Sequence changes in a minibinder against a DUF2383 domain-containing protein

The starting design is an 85-residue minibinder that lays two helices against a largely helical surface of its target, a DUF2383 domain-containing protein from Cytophagales.

Target sequence: MEAKALQAGLNELLETLKDGQKGYTEALTDVEDADLKQTFKKYAAQRSEYITELEDQMHKLNLHPEEESSITGTIHRAFINLKGLVTSKDRHSILAECERGEDYAKAAYEKAQKIQDIPAPIKALIEKQAAGIKQGHDEIRDLRDAAKK

Starting sequence: DDDDDDDDDDDDDDDEEDEEKLRKQLRQLLKILKLLLKMLKDVSDSDGSDPAERASRFFRIFHFMDWLFFYLKEVMKRMRKIRRR

Predicted structure:
């Protein structure tokens, strides 16, 4: 497998993790429910841990995590502003937004697990992280479904 | 839908605030759309780029498009509430 193709796939996954970490951190400022605060802190920390683990493996292979581009950064800030304006603070709405972000993370990990000839340490890491992402996705979905009837 | 005879009442004390919020939401949606169209054009114009990099760029754009659609739906829900007052 070409180092460039591996690096591109890992950077796509890393960007997904960073988006999720920002999303959960932002959600902490909007949520009032104590159990949701604890849950969101857990998943923000999970994203930060996964980012560090993935970056460390990339460096061991002489791969380079990419910095966020100017236009991508502008888009993220615009989404943060829009999120603050449109998301109601009720429990179901907050969880629905989080669950959509979890869907994206789950899909990104499913894509990453299909990378051909991935080195064993990174493959094992991605599989571990994918399991944690799926567990978080399912928890958020269940909380959302329980919140609004 | 939910018993809102006052959804036609423009004298509600929150009308000016709600309208300002709606304008901000729509302005943010338009800004995101313009940026996504620029990204899409840049990818379309980059015929010499590595195919894996182009695929990664398209995946990112589709991700942002999905979020744009999600927030558009939320804004439309809010717009319906305001319009019924």

All structures and binding effects described here are computed, and none has been tested experimentally. The binder's first helix sets L29, I32, L35 and M39 along a mostly nonpolar stretch of the target, from I71 to L82. Its second helix brings F64, W67 and Y71 around target F79, while binder R60 and D66 form salt bridges with target E15 and R100, respectively. Below, target residues are labelled as such, and all others belong to the binder.

(1) The K31R+L68I variant is predicted to bind far worse than the starting design, and no reliable binding arrangement emerges. Originally K31 lies against target A78 and L68 grazes target F79. Both mutations are conservative, although isoleucine branches close to the backbone and favors helices less than leucine does. The contacts do not identify a cause.

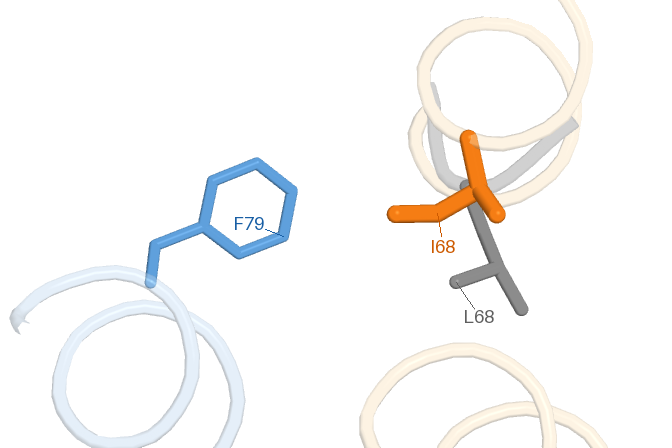
L68I beside target F79, with the old side chain in gray, the new in orange and target residues in blue. The close-ups each come from a single predicted structure, whose polar contacts are dashed; some don't hold up in repeat predictions, and the text doesn't count them.

(2) For K24H+F64G, binding is likely on par with the starting design, which is retained. H24 loses a faint contact with target L85. F64 lies against target T72, I75, H76 and F79, whereas glycine only brushes target I75 and F79. L36, M39 and R57 gain contacts as L35 and K38 lose theirs, a redistribution that may offset the missing ring.

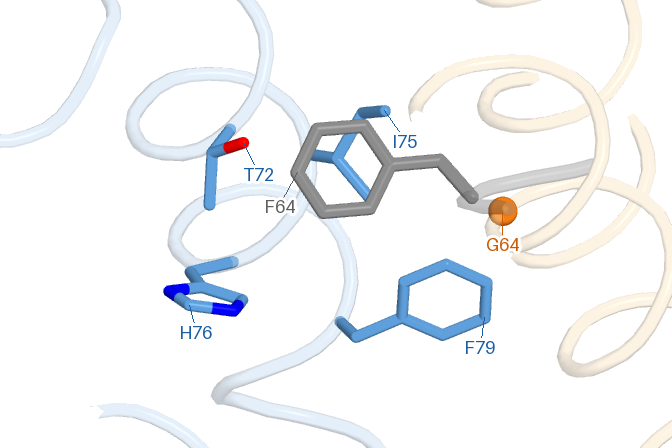
F64G with target T72, I75, H76 and F79.

(3) With K24A+K31E, the predicted grip on the target loosens. Neither new residue keeps a steady contact, where the lysines touched target L85 and A78, and Q25 loses its hydrogen bond to the backbone of target L85. Shorter side chains may cover this edge less well, though the two effects cannot be separated.

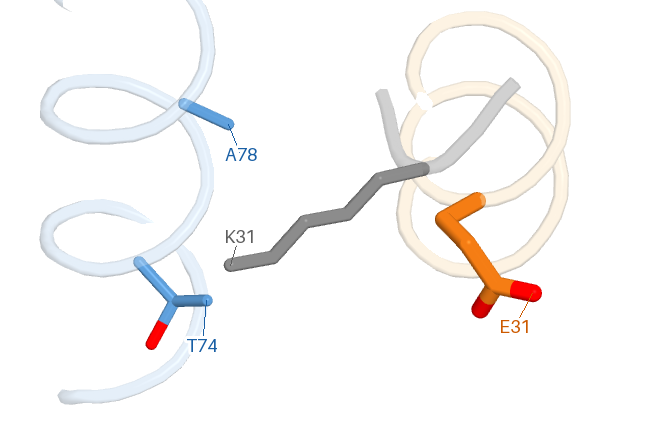
K31E with target T74 and A78.

(4) The I32P mutant should bind far less avidly than the starting design, and the model cannot place it with confidence. I32 sits among target A78, F79 and L82. Proline lacks the amide hydrogen needed within a helix, so it probably distorts the first helix as well as disturbing this nonpolar contact.

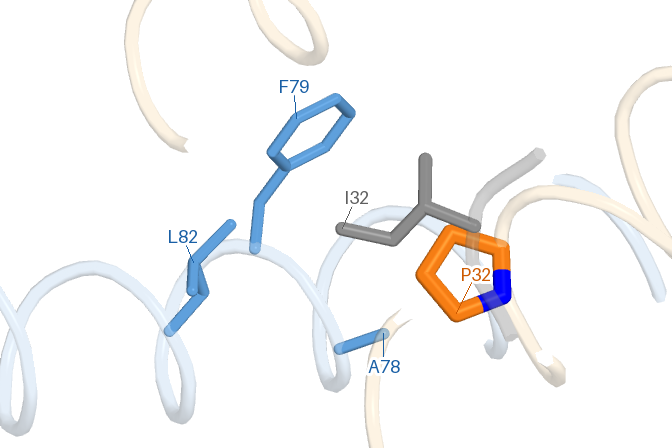
I32P laid onto the earlier design's pose, with target A78, F79 and L82.

(5) The M39T+S56T variant is dropped, with much poorer predicted binding and no dependable pose. M39 originally reaches target I71 and I75, and S56 lightly touches target A8 and E12. Threonine is shorter and more polar than methionine and suits helices poorly, so either mutation could contribute.

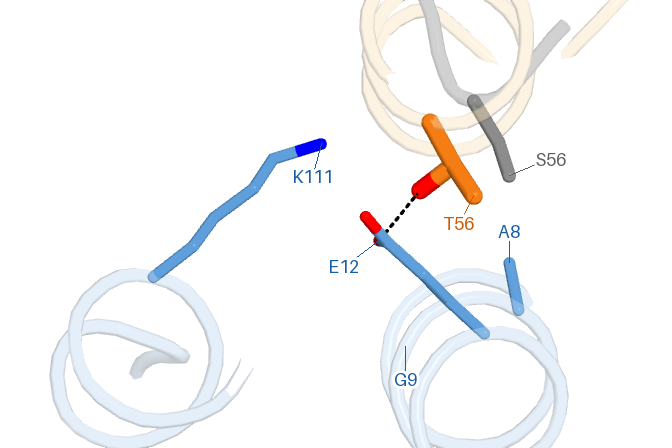
S56T with target A8, G9, E12 and K111.

(6) L29E+F59M is likely a far looser binder than the starting design, and its placement is uncertain. L29 lies against target L82, and F59 against target E12, Y104 and K111. A carboxylate beside leucine is a plausible penalty, but the loss of the aromatic ring may also matter.

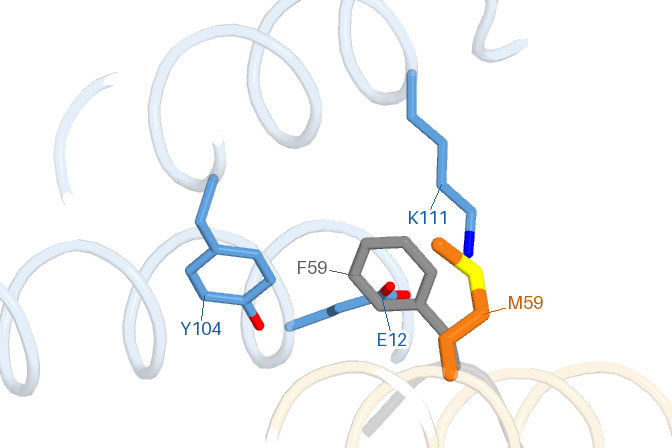
F59M laid onto the earlier design's pose, with target E12, Y104 and K111.

(7) Under F70E+Y71R, the modelled grip weakens sharply, leaving no trustworthy pose. F70 covers target E97 and R100, while Y71 contacts target F79, L82, K83 and V86 and hydrogen-bonds to target E97. The new charges could in principle pair with target R100 and E97, but apparently do not replace the rings' broad packing.

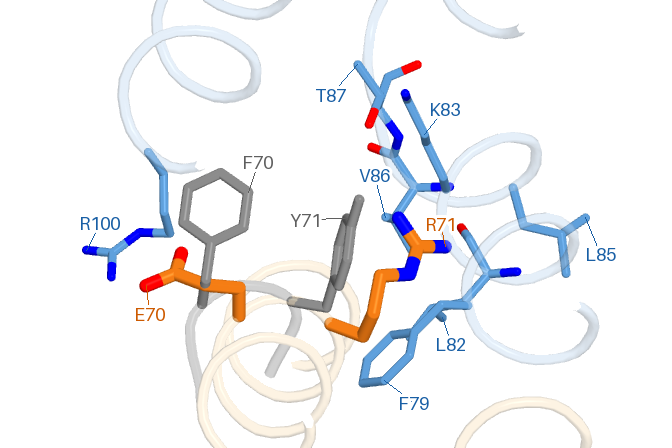
Y71R+F70E laid onto the earlier design's pose, with target F79, L82, K83, V86 and R100 among the residues drawn.

(8) The L36I mutant should bind more avidly than the starting design, and becomes the best design so far. Both side chains only skim target I75. Elsewhere, Q28 gains a hydrogen bond to the backbone of target A78, and L35 leaves target I71. The benefit may therefore be indirect, arising from how the first helix is seated.

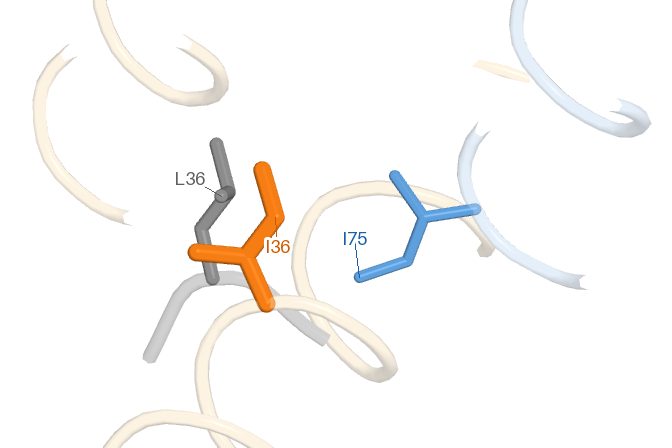
L36I beside target I75.

(9) The I32W+D50L variant, built on L36I, is predicted to bind far worse and finds no convincing pose. Tryptophan may be too large for the space I32 occupies among target A78, F79 and L82. However, D50L also removes a loop charge that lightly touches target K4.

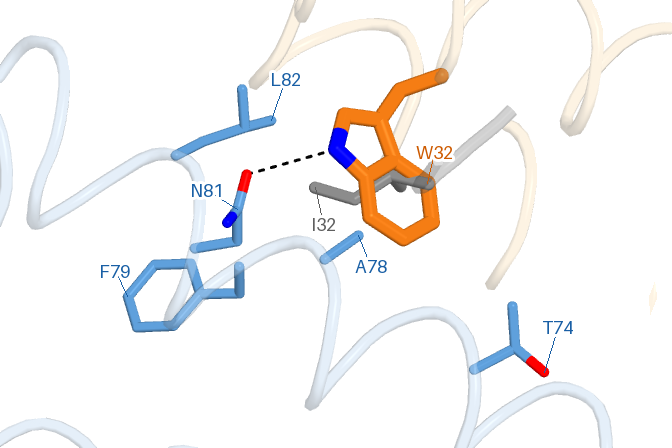
I32W with target T74, A78, F79, N81 and L82.

(10) For L29R, binding is likely much looser than in the best design so far, and the arrangement is unresolved. This single mutation replaces a leucine resting on target L82 with a long, charged side chain. Together with design 6, it suggests that this contact accommodates neither sign of charge.

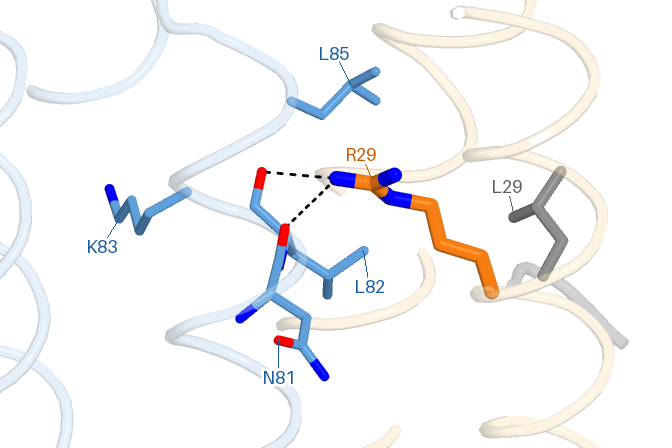
L29R with target N81, L82, K83 and L85.

(11) With L35F, the computed grip loosens. The ring keeps leucine's contacts with target T74 and I75 and adds target I71, but the hydrogen bond from Q28 to target A78 disappears. The extra bulk may shift the helix, at a cost that added contact does not repay.

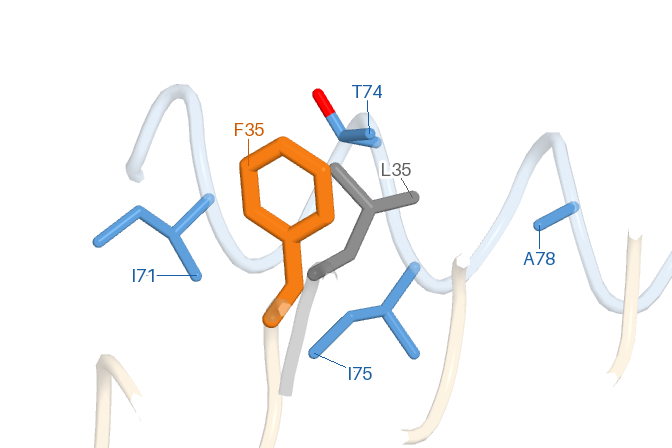
L35F with target I71, T74, I75 and A78.

(12) The Q25F+Q28N mutant should bind less avidly than the best design so far. F25 touches target L82 and V86 but cannot make glutamine's hydrogen bond to the backbone of target L85. The shorter N28 stays against target L82 yet loses the bond to target A78. L29 also leaves target L82, and these losses seem to outweigh new contacts on the second helix.

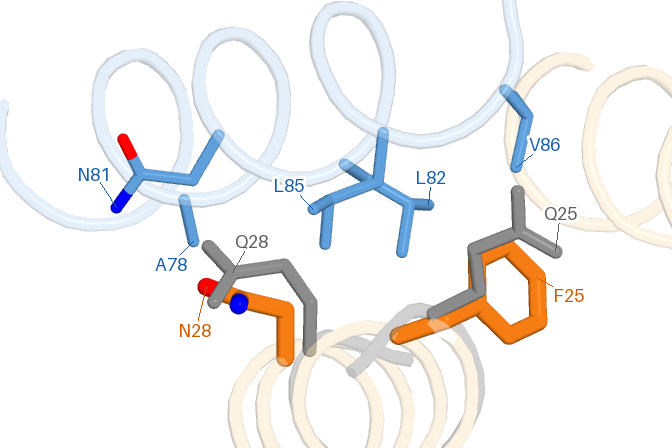
Q28N+Q25F with target A78, N81, L82, L85 and V86.

(13) The K38W+M39Y variant brings neither gain nor loss in predicted binding, and is not carried forward. W38 keeps lysine's contact with target I71, and Y39 settles against target I71, T72 and I75, which methionine now only grazes. F59 meanwhile loses target Y104. This end of the helix appears to accept large rings without a net reward.

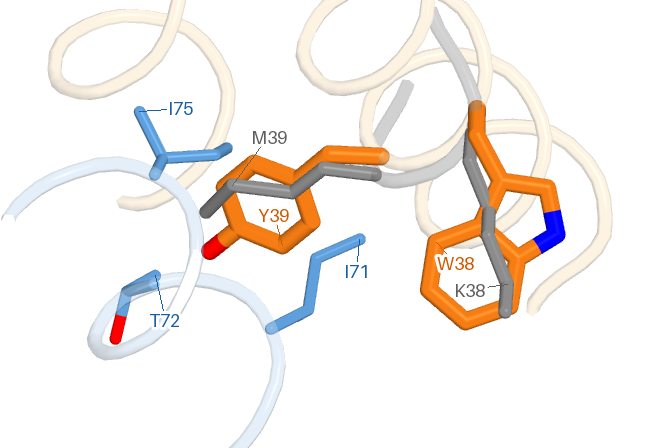
M39Y+K38W with target I71, T72 and I75.

(14) K24Q+M39T is likely a looser binder than the best design so far. Q24 preserves the contact with target L85, while T39 brushes target I71 and I75 and no longer reaches target T72. These small differences explain little, although both designs containing M39T fare poorly.

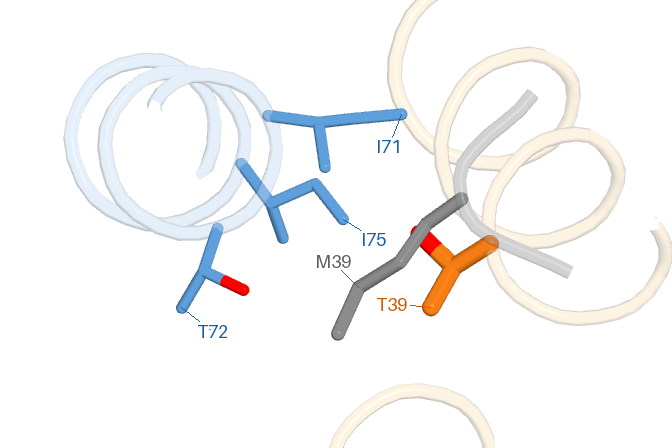
M39T with target I71, T72 and I75.

(15) With I32L+F59W, the predicted grip neither tightens nor loosens, and the pair is set aside. L32 keeps target A78 and F79 while exchanging target L82 for target I75, and Q28 loses its bond to target A78. W59, like phenylalanine, lies against target E12 and Y104. Preserving the chemical character of both positions seems to be tolerated.

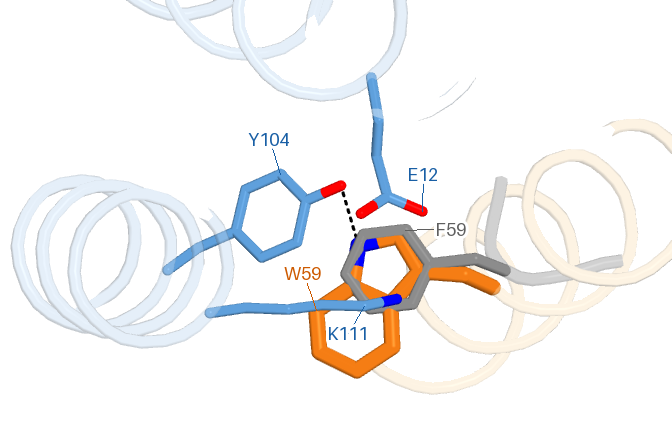
F59W with target E12, Y104 and K111.

(16) The F59W+D66N mutant should bind far less avidly than the best design so far, and cannot be positioned reliably. F59 contacts target E12 and Y104, and D66 forms a salt bridge with target R100 that neutral asparagine cannot reproduce. Since F59W is tolerated in design 15, suspicion falls on D66N, though it is never tried alone.

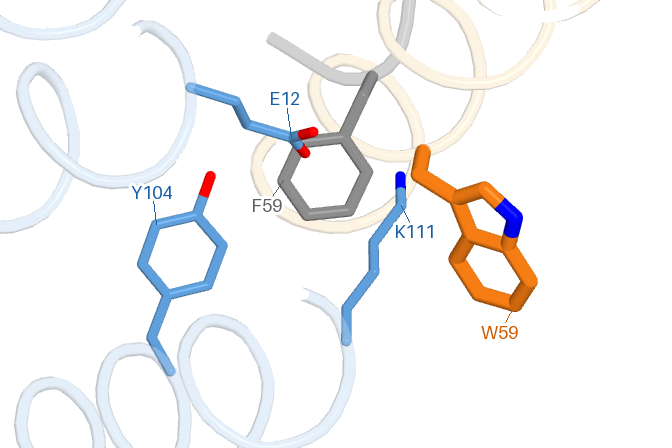
F59W shown against target E12, Y104 and K111.

(17) The L29F+F70M variant is dropped, as its predicted binding is far worse. F29 retains only a glancing contact with target L82, and Q28 loses its bond to target A78. M70 still lies against target R100, but without a flat ring. A poorer fit at either position could be responsible.

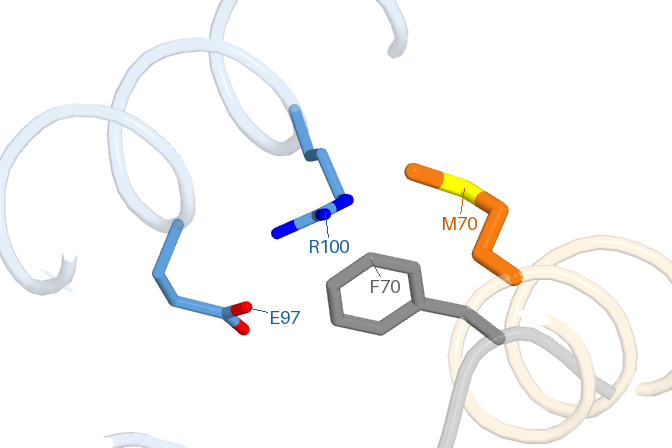
F70M with target E97 and R100.

(18) For F59W+F70Y, binding is likely tighter, and both mutations join L36I in the best design so far. W59 keeps target E12 and trades target Y104 for target A108 and K111. Y70 keeps target R100 and adds target E97, while D66 gains a backbone hydrogen bond with target R100. Rings bearing polar groups may suit these charged surroundings, though neither mutation is isolated.

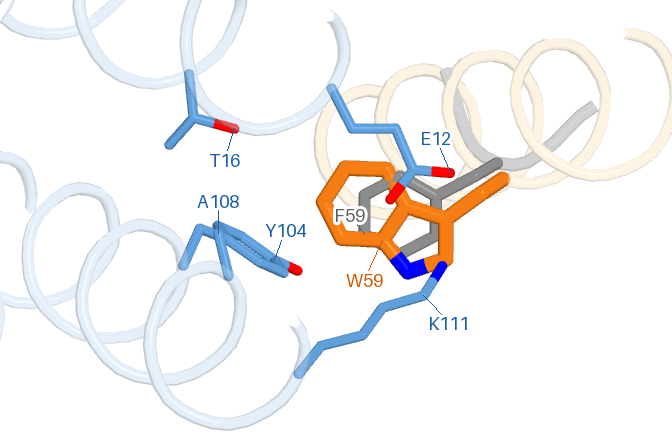
F59W with target E12, T16, Y104, A108 and K111.

(19) With H63Q+W67N, the modelled grip tightens relative to design 18, and both mutations are kept. Q63 touches target Y104 more lightly than histidine did. N67 keeps target F79 but gives up tryptophan's packing against target E97 and R100, forming instead a hydrogen bond to target R100 and a backbone hydrogen bond with target Y104. A small amide may fit this polar border better. D66 loses both its bonds to target R100, so that salt bridge appears dispensable in this setting.

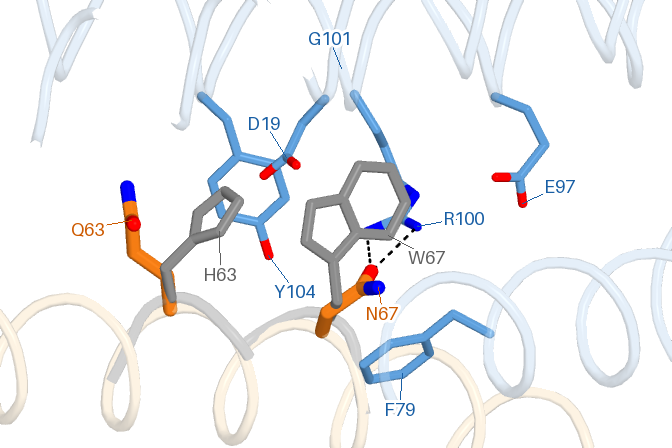
W67N+H63Q with target D19, F79, E97, R100, G101 and Y104.

Design 19, carrying L36I+F59W+H63Q+W67N+F70Y, is the best overall. It is predicted to bind far better than the starting design, with a confidently modelled interface.

Final sequence: DDDDDDDDDDDDDDDEEDEEKLRKQLRQLLKILKLILKMLKDVSDSDGSDPAERASRFWRIFQFMDNLFYYLKEVMKRMRKIRRR

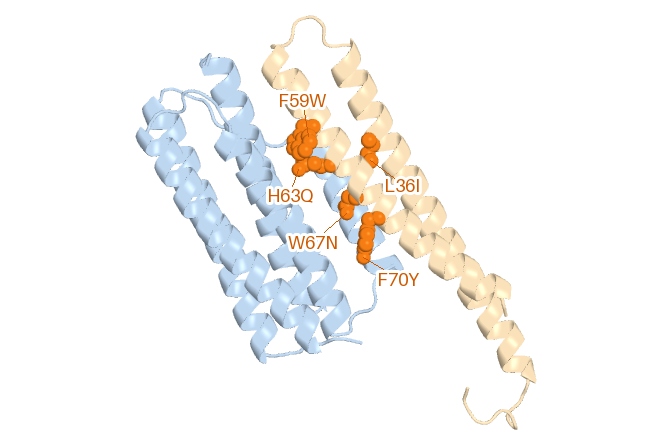
The final complex, with the target in pale blue, the binder in pale orange and side chains that differ from the start as orange spheres.

Against the nonpolar stretch of target I75, A78, F79 and L82, the predictions favor medium-sized aliphatic side chains: leucine at binder positions 29 and 35, isoleucine or leucine at 32, and isoleucine at 36. They also favor retaining Q25 and Q28, which reach the target backbone, and Y71, which spans the nonpolar patch and hydrogen-bonds to target E97 and R100. Positions 38, 39 and 64 appear more forgiving, although designs with threonine at 39 do poorly.

Around target E12, R100, Y104 and K111, the predictions favor W59 paired with Y70, and Q63 paired with N67. The best design also retains R60, salt-bridged to target E15 and D19, and D66, now hydrogen-bonded to target Y104. The clearest things to avoid are proline at 32, arginine at 29 and phenylalanine at 35. Paired mutations further caution against glutamate at 29, large rings at 29 or 32, charges at 70 and 71, and neutralizing D66.